A nanobody against an oomycete cytochrome b5 domain protein

The starting design was a 114-residue nanobody set against a largely helical surface of an oomycete cytochrome b5 heme-binding domain-containing protein. All structures and outcomes here were computed, and none was tested by experiment.

The target sequence, possibly one domain of the protein: MGNAMPNAPRSPFSLPRSSSSRREDKSVDSSPTVFTSSELAQFTGEKKQPIYISLASVVYDASSMREVYGPGGESHHLAGKDASRALALSSFSARDLNDLELSDLGGAQLRQLDTWVKRFREEYNFPVVGRLILKQDMTKEELRRFNGVDNVRHTCLVALNGVIYDVTANGWDHYGPDGTYSLFAGRDASVALARMSLDPEVLDDANLDELTEEERKTLADWSTRFQQKYSVVGKLLD

The starting nanobody: QVQLVESGGGLVQVGGSLRLSCVVSGSIFSRGTVGWYRQAPGKRREMVADISSKGDTIYAGSVKGRFTISRDNAKKTSYLQMNNVKPEDTGVYYCRLLYKDSYWGQGTQVTVSS

Folding the sequences together gives this model.
Amino acid sequence: MGNAMPNAPRSPFSLPRSSSSRREDKSVDSSPTVFTSSELAQFTGEKKQPIYISLASVVYDASSMREVYGPGGESHHLAGKDASRALALSSFSARDLNDLELSDLGGAQLRQLDTWVKRFREEYNFPVVGRLILKQDMTKEELRRFNGVDNVRHTCLVALNGVIYDVTANGWDHYGPDGTYSLFAGRDASVALARMSLDPEVLDDANLDELTEEERKTLADWSTRFQQKYSVVGKLLD
Amino acid sequence: QVQLVESGGGLVQVGGSLRLSCVVSGSIFSRGTVGWYRQAPGKRREMVADISSKGDTIYAGSVKGRFTISRDNAKKTSYLQMNNVKPEDTGVYYCRLLYKDSYWGQGTQVTVSS
């Protein structure tokens, strides 16, 4: 029943124990498999490996269409890669593979990406095998759009103690647009969490030197919790 | 046995129009995605346009607004209407039917001349 740590700080932002899901909390028994770009790159259909392709941050198993996506196939260049930008643009450029920046795409290109997603899911019936996680160091300015709303993939990132975390999968109920802590999405929440504050004026505050010893312990505790629950994206550069 | 036969290629002046046809033998036509690809000398074969079994279309950026793909399931035929053609459109155009596997035609030459 009581599985809180003895020294865990009390927080006005405390997450509900019941989570937003009916599944019992132990029930993240099917956490989604997460891939980095380097891990994904192994799955090209070489040496009896499956063929994985990421589209809109979702990783699909394209092995049923080996003649198309496997070695020697006309679309083999997509195997083991994120193809979102390449397919949205109908591009064969290597620069458009594993490029997760989609904010410059217009509505027609985004609709083309949606058409490809529907083909993978509904026409080709490729199974989903996991998610592709972003690995990128960022400034606070670059981080701002990752608030679950202002980016095509609805990625939600929070920076804490110099580290950027992907809270999209396991933190959506808290940090997503309808969550209690949605203010922190796309922001540096170090000072806010250290002080247990929802005051927007402390967001993106880089001055950790002004924290008390107790606030530093609170920040350290939050950092431990984030590291245990969320995947690291990269370092906050400023 | 699935066979694809392209027709309609030839010589066309810059800014002109040309209509390619692909007739497919076999009942799987209505279930597959039909595509048009092209290959210029010394370059890889690239997708030009395709149309899914549900009628959704995708176009290469270089041809969007100039080319139109369509299909007639009763005639087992796909059409590629090429308008406002450019020298860069010169190449061999291949029809592909994708249903679990790819089936390719032999290609038809399009040459855009000034």

Residues are numbered sequentially along each chain, without an antibody scheme. In the nanobody's CDR2, D50 and K54 formed salt bridges with target R119 and E122, while D56 and Y59 made backbone hydrogen bonds with target R119 and S90. Binder I58 rested against target Q112, T115, W116 and R119. T33 in CDR1 hydrogen-bonded to target E123, and framework R44 leaned on target F92. In CDR3, R96 formed a salt bridge and S102 a hydrogen bond with target E74, L98 lay against target M65 and Y124, and D101 sat near the like charge of target E67. This design served as the current lead when swaps in the nanobody began.

The first candidate, S52H/D56Y, was predicted to be worse than the current lead. Binder S52 had only grazed target R119 and E123, and D56 had made a backbone hydrogen bond with R119. The candidate could not be placed reliably on the target. Two rings may have crowded this stretch, but neither swap could be blamed individually.

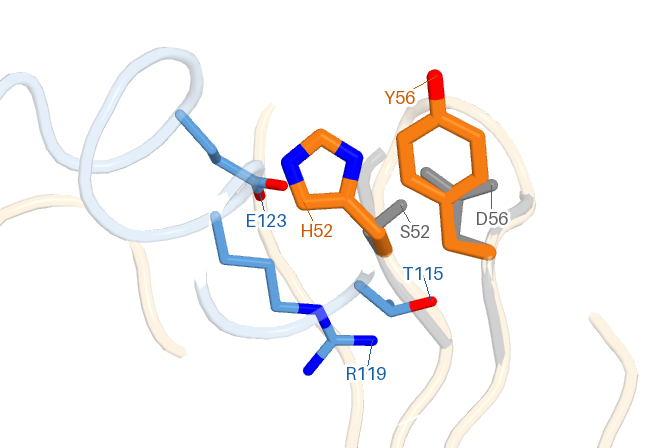
S52H/D56Y laid onto the earlier pose near target T115, R119 and E123, with old side chains gray, new ones orange and target residues blue. These views use one predicted model apiece and draw its polar contacts as dashes; the text follows the consensus of the predictions, so the two can differ.

With T33V in the sequence, the expected affinity was lower. Valine resembles threonine in shape but lacks the hydroxyl that can bond to target E123. Losing that bond may have mattered in this background, although no dependable pose emerged to show it.

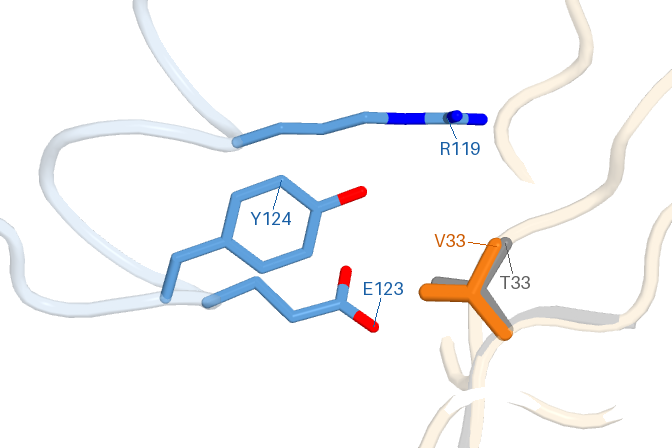
T33V laid onto the earlier pose, beside target R119, E123 and Y124.

The candidate D56S/L98G underperformed the current lead in the prediction. Glycine removed the side chain that had covered target M65 and Y124, and serine removed a negative charge near target R119. Either loss could have contributed, and the candidate's position on the target was uncertain.

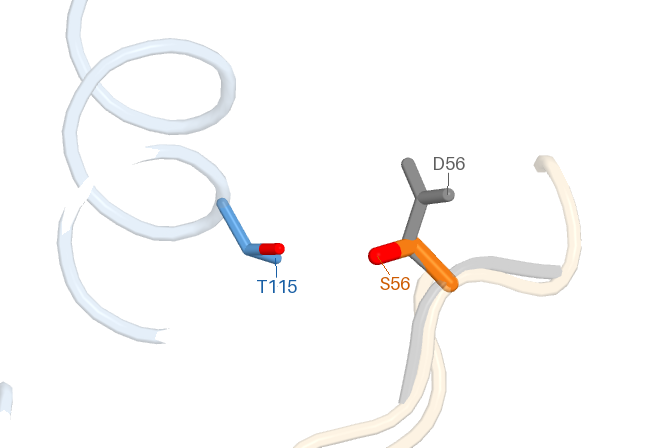
D56S overlaid on the earlier pose, next to target T115.

Relative to the current lead, S52P/L98K weakened the modelled association. No convincing pose was found. Lysine would bring a charge to the nonpolar patch at target M65 and Y124, while proline might constrain CDR2 where serine had brushed target R119 and E123.

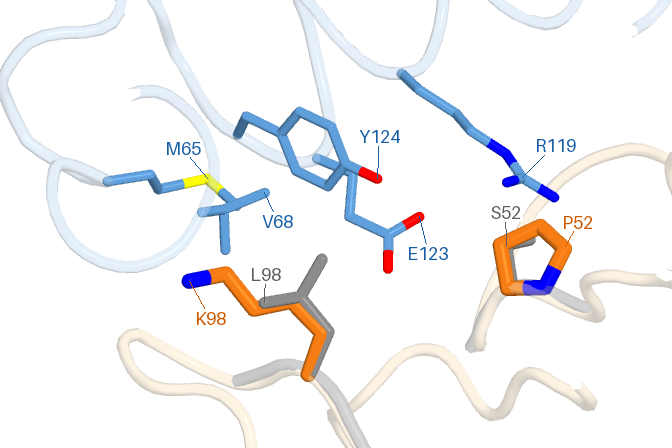
S52P/L98K on the earlier pose, with target M65, V68, R119, E123 and Y124.

Checked computationally, S102N looked like a downgrade. Serine had hydrogen-bonded to target E74. Asparagine can also donate hydrogen bonds, but its longer side chain may not have suited the spacing; the candidate's placement was too uncertain to tell.

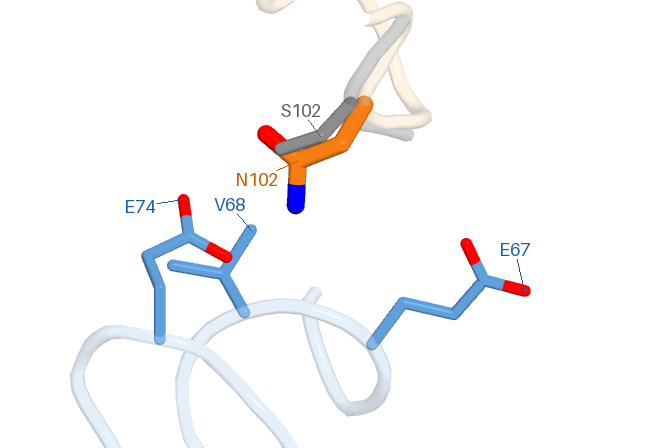
S102N laid onto the earlier pose, near target E67, V68 and E74.

For D50P/I58E, the predicted result was worse than for the current lead. The swaps removed both the carboxylate paired with target R119 and the hydrophobic side chain lying against target Q112, T115, W116 and R119. Both were plausible costs, but without a reliable pose the new contacts remained unknown.

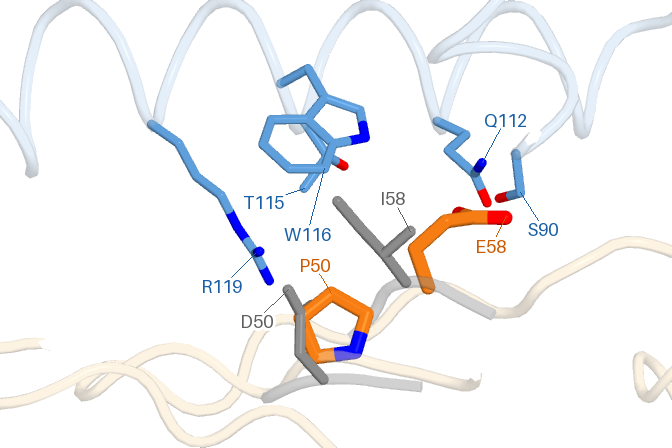
D50P/I58E overlaid on the earlier pose, with target Q112, T115, W116 and R119.

Once I51F/K54N was introduced, the predicted affinity fell. Binder I51 had scarcely reached target R119, whereas K54 had formed a salt bridge with target E122 that neutral asparagine could not reproduce. The lost charge or the added bulk may have been responsible. No clear pose emerged, and the starting design remained the lead.

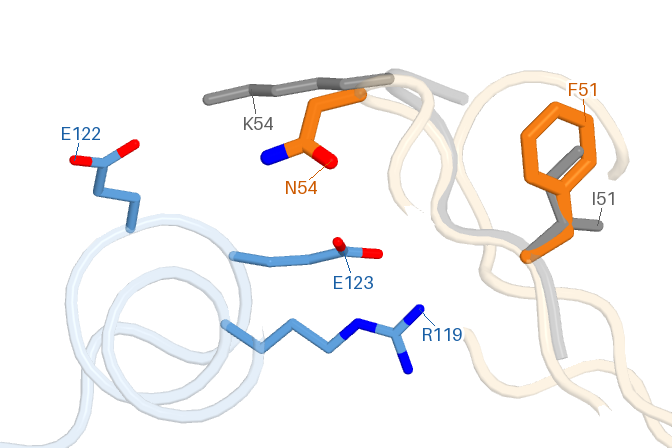
I51F/K54N on the earlier pose, beside target R119, E122 and E123.

The candidate D101K outperformed the current lead by a large predicted margin. Aspartate had held a negative charge close to target E67, and lysine now lay against that glutamate. No salt bridge was seen at this stage, so the gain probably came from relieving repulsion and offering a compatible charge to an acidic surface. This candidate became the current lead.

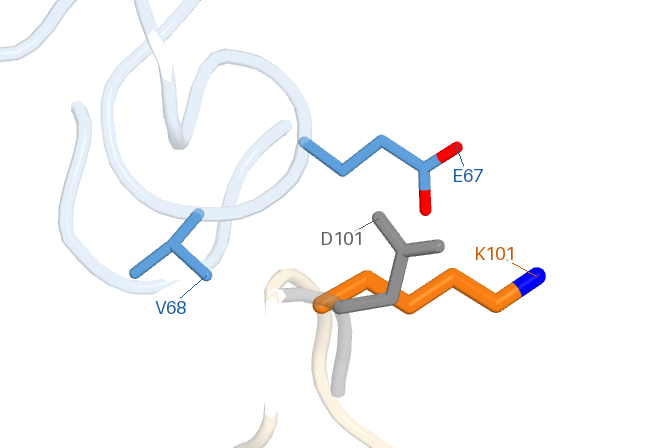
D101K beside target E67 and V68.

Relative to this new lead, T33V left the modelled association about the same. The hydrogen bond to target E123 gave way to simple contact between valine and the same residue. Since this swap had been harmful earlier, the bond may have mattered less with binder K101 present. The lead kept T33.

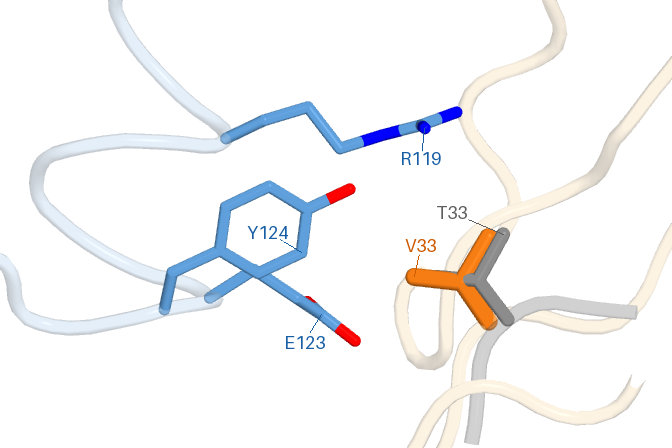
T33V with target R119, E123 and Y124.

In the computed comparison, I58V/Y59G looked like an upgrade. The smaller valine still met target Q112, T115, W116 and R119, while glycine kept the backbone hydrogen bond to target S90 and added one to Q112. Elsewhere, binder K101 gained a salt bridge with target E67, and binder S53 lost its hydrogen bonding to target E123. Less bulk and a more flexible backbone may have let the nanobody settle differently, though neither swap was tested alone. Both were carried forward alongside D101K.

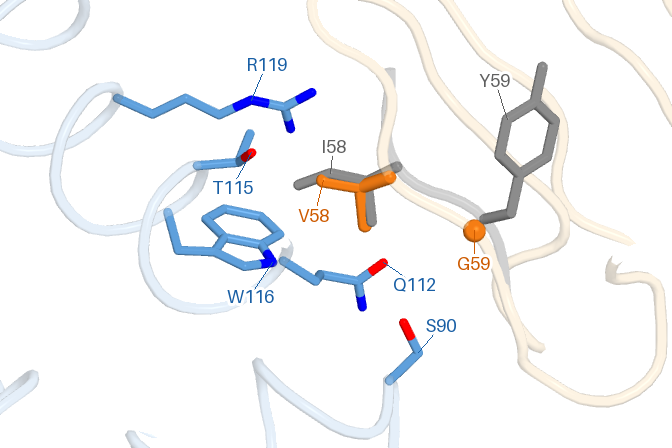
I58V/Y59G with target S90, Q112, T115, W116 and R119.

Set against the updated lead, S102N was predicted to be worse. Serine's hydrogen bond to target E74 was replaced by glancing contact with V68 and E74. Binder R96 and K101 lost their salt bridges to target E74 and E67. New bridges from binder R45 to target E74 and from binder D56 to target R119, plus contact between D56 and target T115, apparently did not compensate. Asparagine had now fared poorly in two backgrounds, suggesting that the short hydroxyl fitted better.

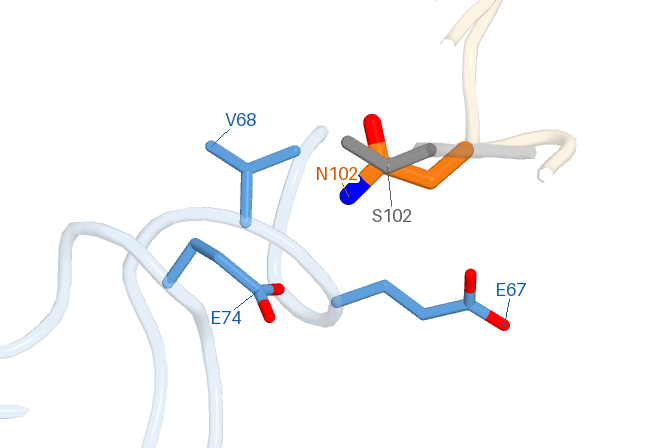
S102N near target E67, V68 and E74.

With K101V in place, affinity was expected to be lower than that of the current lead. Valine still touched target E67 but could not form lysine's salt bridge. This suggested that a positive charge here contributed something beyond the mere absence of aspartate.

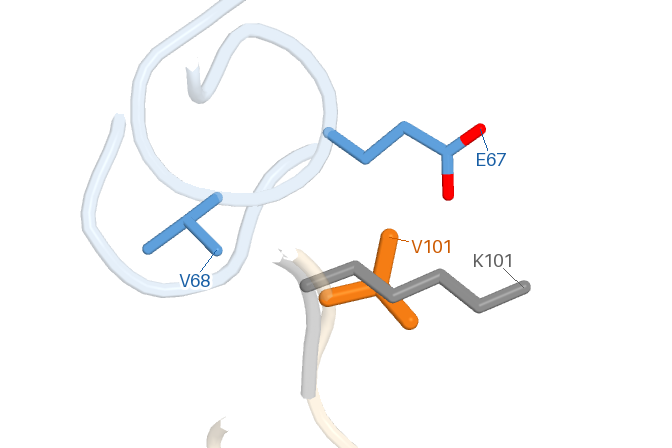
K101V beside target E67 and V68.

The candidate V58I/K101L fell short of the current lead in the prediction. Isoleucine met the same target residues as valine, and leucine kept contact with target E67 without the salt bridge. The missing charge was a likely cause, in keeping with K101V, although the restored isoleucine could have shared in the effect.

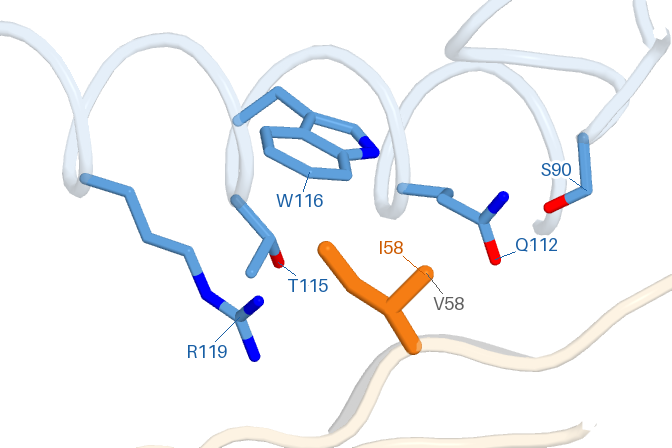
V58I with target S90, Q112, T115, W116 and R119.

Compared with the current lead, D50E weakened the predicted association. Glutamate preserved the salt bridge to target R119, yet binder D56 lost its backbone hydrogen bond with that arginine, and binder K101 lost its bridge to target E67. Accommodating the extra methylene may have shifted the nanobody enough to disturb other contacts.

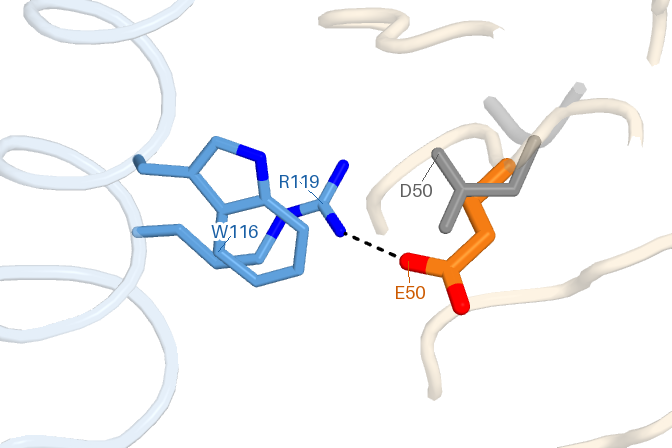
D50E next to target W116 and R119.

When modelled, S52P/S102G looked like a severe downgrade. Proline, like serine before it, only skimmed target R119 and E123. Glycine gave up the hydrogen bond to target E74 and made no consistent contact, and binder K54 lost its salt bridge with target E122. Proline may have distorted CDR2 while glycine removed an anchor in CDR3, but their effects could not be separated.

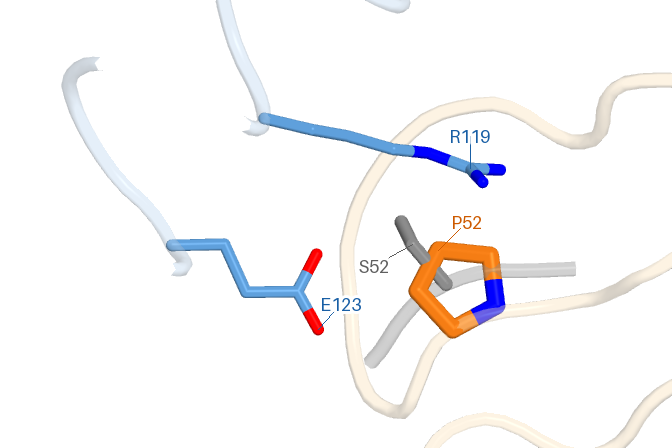
S52P near target R119 and E123.

The best design overall carried I58V/Y59G/D101K. It was predicted to be far better than the start, with moderate confidence in its modelled interface.

Its sequence was: QVQLVESGGGLVQVGGSLRLSCVVSGSIFSRGTVGWYRQAPGKRREMVADISSKGDTVGAGSVKGRFTISRDNAKKTSYLQMNNVKPEDTGVYYCRLLYKKSYWGQGTQVTVSS

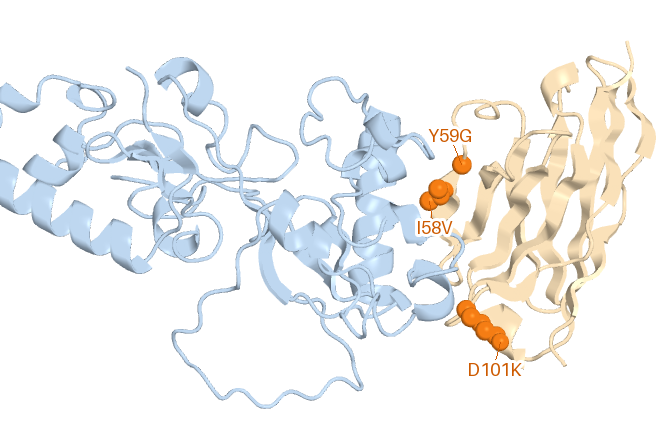
The whole final complex, with the target pale blue, the nanobody pale orange and the side chains that differ from the start as orange spheres.

The predictions favored a binder that matched the target's charges with side chains of suitable length. The clearest preference was for lysine at binder position 101, facing target E67; aspartate was much poorer, and valine also fell short. Binder R96 and K54 supplied positive partners for target E74 and E122, though neither was tested alone. Opposite target R119, binder position 50 favored aspartate over glutamate, and beside target E74, position 102 favored serine over asparagine. The hydroxyl of binder T33 appeared dispensable once K101 was present.

Around these polar contacts, the favored design placed a compact V58 and G59 against the target's Q112 to R119 helix and S90, with L98 covering target M65 and Y124. Framework R44 and E46 rested on target F92, and framework W104 on target E74. Candidates that put charges at the hydrophobic positions 58 or 98, removed the side chain at 98, or brought prolines or bulky rings into CDR2 were all disfavored, although each of those swaps came paired with another.